# Shaping a minibinder for a DUF4426 protein

The target is a DUF4426 domain-containing protein from Solimonas.

Target sequence: MPMAVRGPRLLAAGLLLALAAACGRAPPPPASGLEVEGGSLSFSAVQGQPAPPPPQTLVVRVDKDKAKRIGTGPAVGETADWFTARIDGEPPELKLVVSITRTTLPPGDYRAQLEVATGDAQENLLQTRPIELNYRVLFRP

Starting binder: DESRRRLRLLLKLLERLLKKNGVSRRERRRAVRFVYNNLKNVKITEFEVWQNGNRVFVYYKDEDGKELVFIFRLRRRRRRR

Every gain, loss or lack of effect described here, like every structure, is estimated by computation rather than measured.

## The binder's sheet and second helix

Q: What does K66E/E67F, in the binder's third strand, do?

A: Predicted affinity is much lower. Binder E67 forms a salt bridge with target R69, which phenylalanine cannot replace. K66E puts an acid where lysine grazed target D88 and E90, so repulsion may add to the cost. The starting design stays.

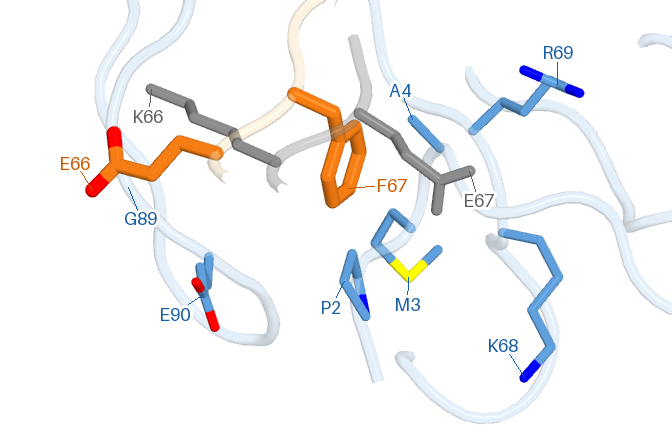
K66E/E67F near target K68, R69, G89 and E90, with old side chains gray, new ones orange and target residues blue. These views use one predicted model apiece and draw its polar contacts as dashes; the discussion ignores those that don't recur across predictions.

Q: How does F34M/E48Q/R55Q/F70T fare, spanning the second helix and all three strands?

A: The modelled interface deteriorates sharply, and the candidate cannot be placed reliably. It gives up the F34 ring, which lies against target P74, T84 and A85, and the R55 charge, which pairs with target E115. Either loss could matter.

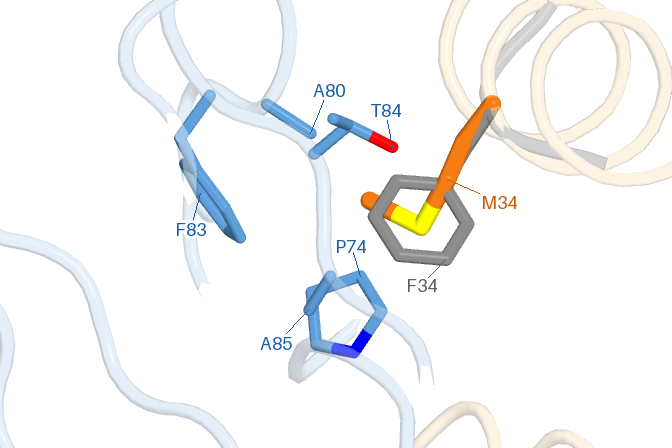
F34M, laid onto the earlier pose, with target P74, F83, T84 and A85.

Q: What about exchanging aromatics in the second strand, with F57W/Y59F?

A: Predicted affinity is higher. Binder F57 has no stable contact, whereas the larger W57 reaches target L125, plausibly burying more nonpolar surface. Position 59 rests against target R69 with or without its hydroxyl. This becomes the best design so far.

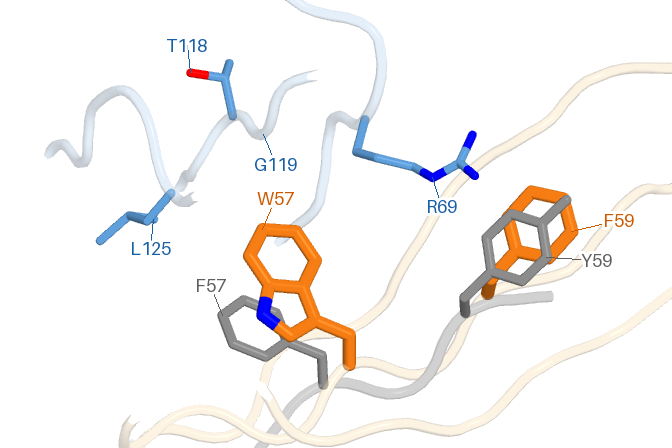
F57W/Y59F with target R69, T118, G119 and L125.

Q: What follows from N52S/R55Y, in the first and second strands?

A: Predicted affinity is far lower. Serine keeps a hydrogen bond to the backbone of target E123, while tyrosine trades the salt bridge to target E115 for a hydrogen bond. Binder F34 also leaves target T84 and A85. These contacts do not settle which change is responsible.

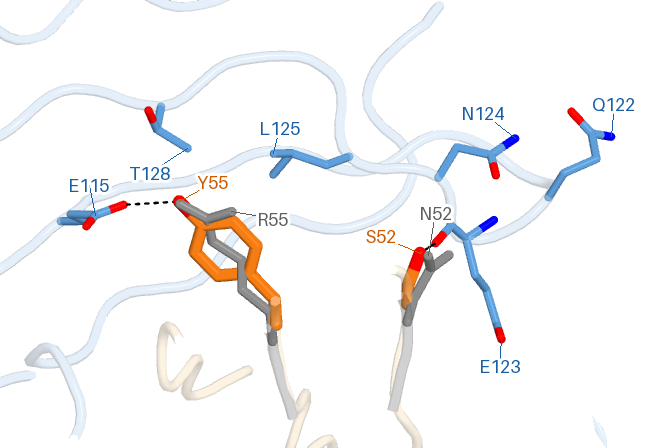
N52S/R55Y with target E115, Q122, E123, N124 and L125.

Q: Where does L18V/E27K/F34V/F59H lead, across both helices and the second strand?

A: The modelled interface deteriorates severely, leaving no trustworthy arrangement of the two proteins. Valine may be too small to cover target P74, F83, T84 and A85 as F34 does. The binder's partners for target G77 and R69 change too, so the cause is uncertain.

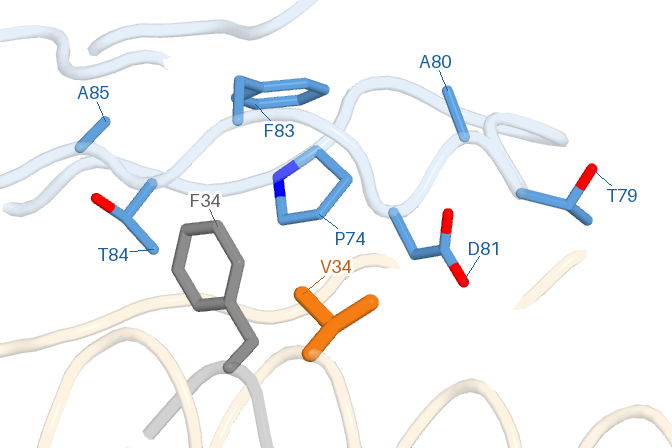
F34V with target P74, F83, T84 and A85.

Q: Suppose R55Y is paired with a third-strand change, as R55Y/I71T?

A: Predicted affinity is much lower. Y55 again replaces the salt bridge to target E115 with a hydrogen bond. T71 keeps the backbone pairing with target T72 but loses target A117, and binder E67 loses its bridge to target R69. Neither change can be judged alone.

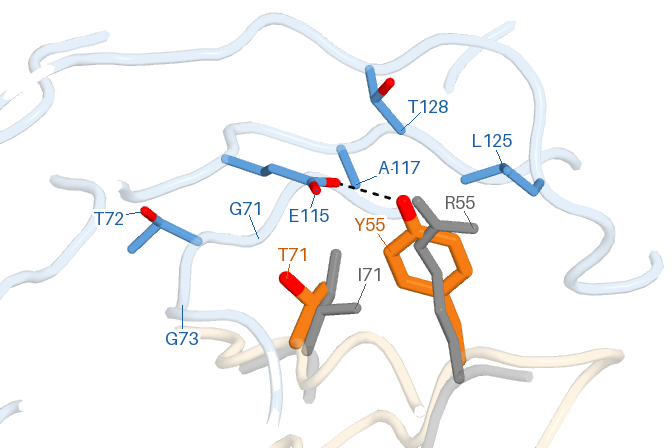
R55Y/I71T with target G71, T72, E115, A117 and L125.

Q: And D1S/W50K/F70Y/I71T, at the amino terminus and in the first and third strands?

A: The modelled interface improves. K50 adds a salt bridge to target E123, which tryptophan only leaned on. Y70 moves from target R86 to T72 and A85, hydrogen bonding to the latter's backbone. These polar matches are plausible causes, since T71 again loses target A117 and position 1 makes no lasting contact. All four changes carry forward.

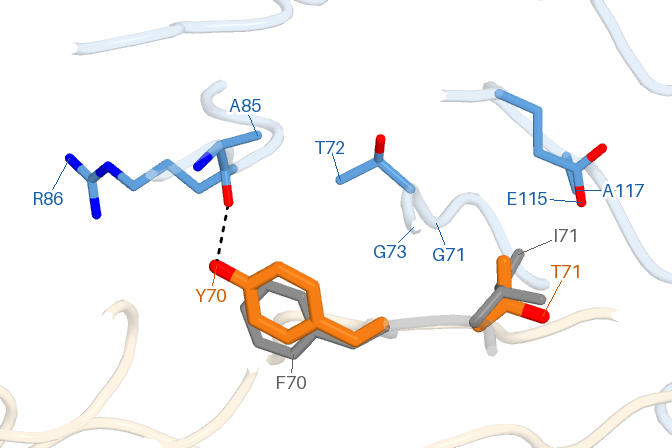
F70Y/I71T with target G71, T72, A85, R86 and A117.

## Along the target's strands and loops

Q: What does R55F/L68Q, in the second and third strands, bring?

A: Predicted affinity is about the same. F55 gives up the bridge to target E115 but touches target L125 and T128, while Q68 hydrogen bonds to the backbone of target I87. Gains and losses may cancel, and neither change is kept.

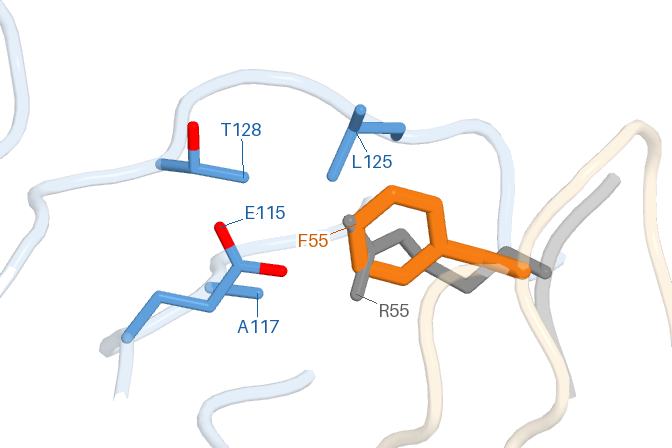
R55F with target E115, A117, L125 and T128.

Q: How does the sheet respond to K50Y/Y70N?

A: The modelled interface deteriorates. Y50 loses both the salt bridge and the packing with target E123. N70 hydrogen bonds to the backbones of target T72 and A85 but lacks the ring that covered them, suggesting that hydrogen bonds alone may not suffice here.

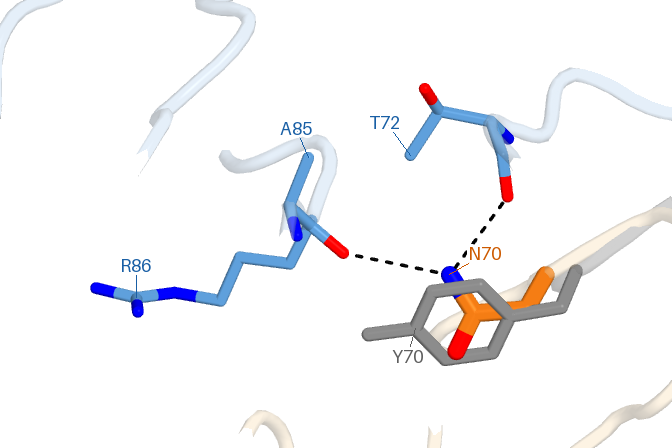
Y70N with target T72, A85 and R86.

Q: What happens with F34Y/N37Q/R73K/R75Q, in the second helix, third strand and following loop?

A: Predicted affinity is lower. Yet Y34 adds a hydrogen bond to the backbone of target A85, Q37 meets target T84, K73 pairs its backbone with target V76, and Q75 touches target A75. The added contacts do not explain the result.

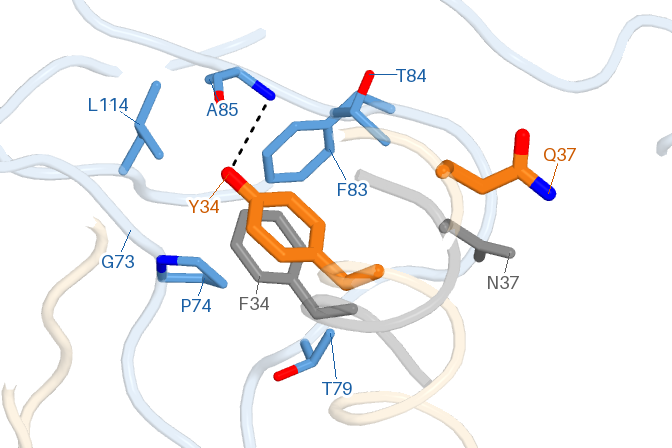
F34Y/N37Q with target P74, T79, F83, T84 and A85.

Q: What is the effect of E27D/K66Q, in the second helix and third strand?

A: The modelled interface holds roughly steady. D27 settles against target G77, and Q66, like the lysine before it, only brushes target G89 and E90. Such marginal contacts probably contribute little. The candidate is set aside.

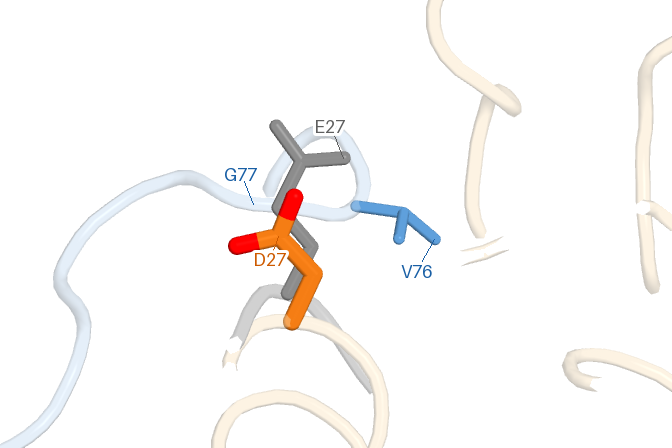
E27D with target V76 and G77.

Q: How about N52T/Y70P, in the first and third strands?

A: Predicted affinity comes out lower. Binder N52 hydrogen bonds to target N124 and the backbones of target Q122 and E123, while threonine merely rests against that loop. P70 loses the packing and hydrogen bond at target A85, and proline generally fits strands poorly.

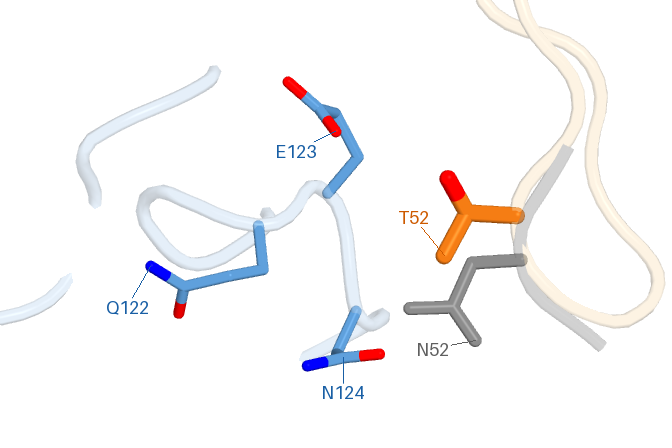
N52T with target Q122, E123 and N124.

Q: What does R55Y/V69I do in the second and third strands?

A: Predicted affinity is higher. I69 keeps the backbone pairing with target T72 and extends its packing from target I70 and G71 to target R69. Y55 lies against target E115 and L125, with a hydrogen bond replacing the salt bridge. Given the earlier R55Y candidates, the larger isoleucine is a tempting explanation, but the surrounding binder has changed too. This is now the best design so far.

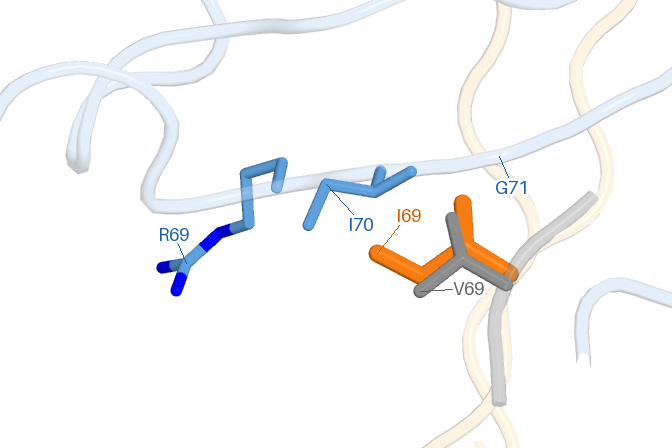
V69I with target R69, I70 and G71.

## Around the target's E123 loop and the interface rim

Q: What comes of changing first-strand neighbours, with Q51E/N52S?

A: The modelled interface deteriorates greatly. Position 51 has no stable contact either way, but S52 loses asparagine's hydrogen bonds to target Q122, E123 and N124. Binder W57 also loses its bond to the backbone of target E123. Serine may be too short to hold this loop fully.

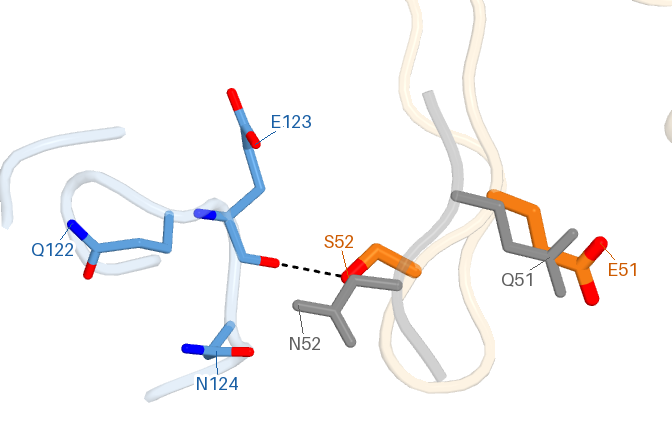
Q51E/N52S with target Q122, E123 and N124.

Q: Where does K50Y/Y55R, in the first and second strands, take the design?

A: Predicted affinity is lower. R55 regains the salt bridge to target E115, but Y50 forfeits the one to target E123, and binder I69 loses its backbone bond to target T72. The restored bridge apparently does not compensate.

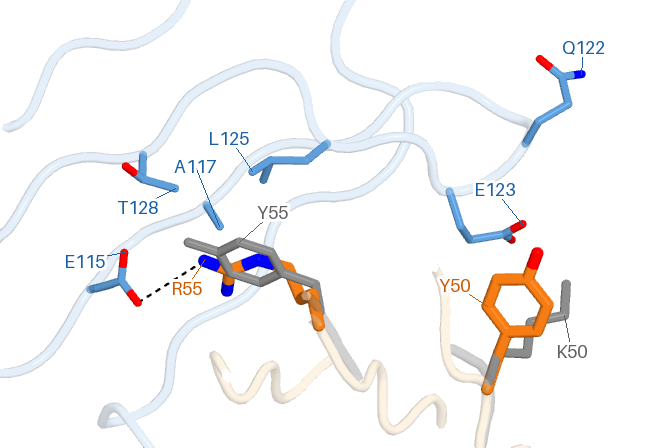
K50Y/Y55R with target E115, E123 and L125.

Q: What about K20E/R77Y, in the first helix and the tail?

A: Predicted affinity is essentially unchanged. Position 20 has no lasting contact before or after, and Y77 only skims target V76, so both probably lie outside the working interface. Neither change is adopted.

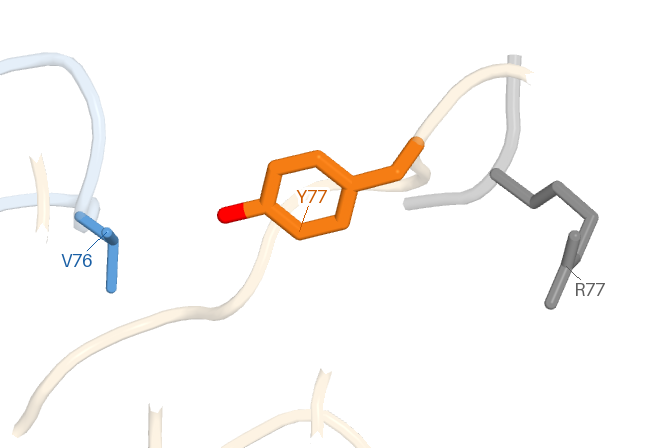
R77Y with target V76, the old binder laid onto the new pose.

Q: How does S3A/K50W/N52S/T71V fare, in the first helix and the sheet?

A: Predicted affinity is far lower. V71 gains packing against target T72 and A117, and position 3 stays out of contact. However, W50 cannot form the salt bridge to target E123, and S52 bonds to that residue's backbone but not to target Q122 or N124. A looser hold on this loop likely outweighs the added packing.

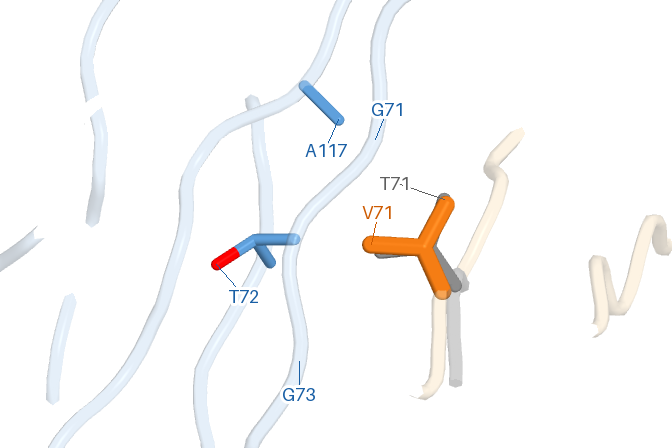
T71V with target G71, T72, G73 and A117.

Q: What results from R30L/R33A/Y55L/E67N, in the second helix and the sheet?

A: The modelled interface deteriorates. L55 keeps target L125 but loses E115, and binder R73 loses its backbone bond to target P74. These losses may be the cause, since L30 still meets target T79, R33 only grazed target D81, and position 67 has no stable partner.

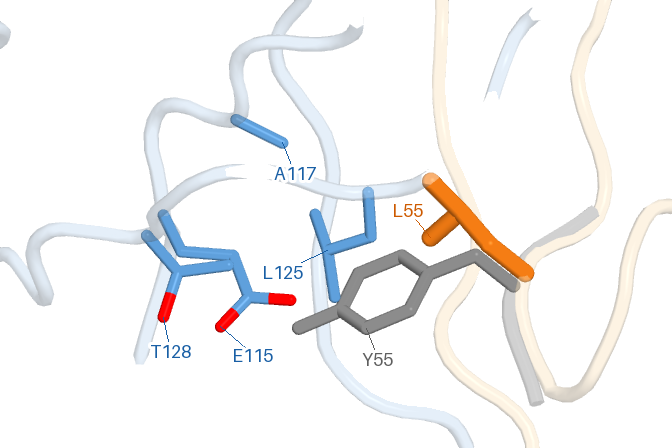
Y55L with target E115, A117, L125 and T128.

## The whole interface

The best design overall is the R55Y/V69I candidate, which carries D1S/W50K/R55Y/F57W/Y59F/V69I/F70Y/I71T. Its predicted affinity is far higher than the starting binder's, and its interface is modelled with confidence.

Final binder: SESRRRLRLLLKLLERLLKKNGVSRRERRRAVRFVYNNLKNVKITEFEVKQNGNYVWVFYKDEDGKELIYTFRLRRRRRRR

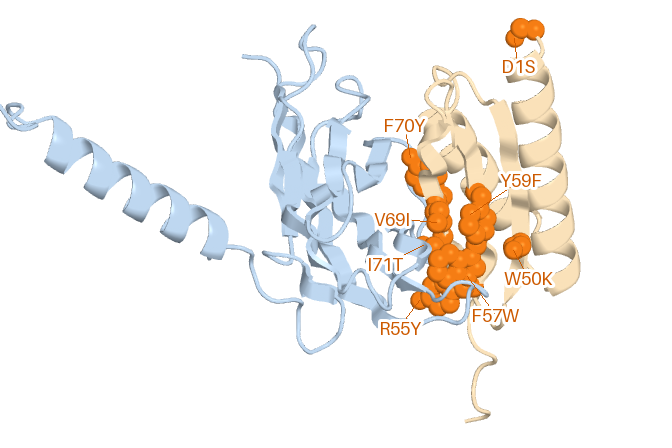
The final complex, with the target pale blue, the binder pale orange and side chains that differ from the start as orange spheres.

The predictions favor a binder whose third strand pairs with the target's backbone, through I69 and T71 at target T72 and through R73 at target P74 and V76. Along this strand, they favor a branched nonpolar side chain at 69 and tyrosine at 70, which offers both packing and a hydrogen bond to target A85.

For the target's Q122 to L125 loop, the preferred partners are a positive charge at binder position 50 and asparagine's amide at 52. Nearby, binder aromatics W57 and F59 cover target R69 and E123. Position 55 depends more on context: tyrosine serves the final design, while arginine and phenylalanine also appear workable. On the second helix, the predictions favor phenylalanine at 34, against target P74, T79 and F83.

They argue against replacing binder N52 or F34, exchanging K50 for an aromatic, or removing the ring at 70. Every candidate that does so has lower predicted affinity, although these changes always come with others, so each one's share remains an inference.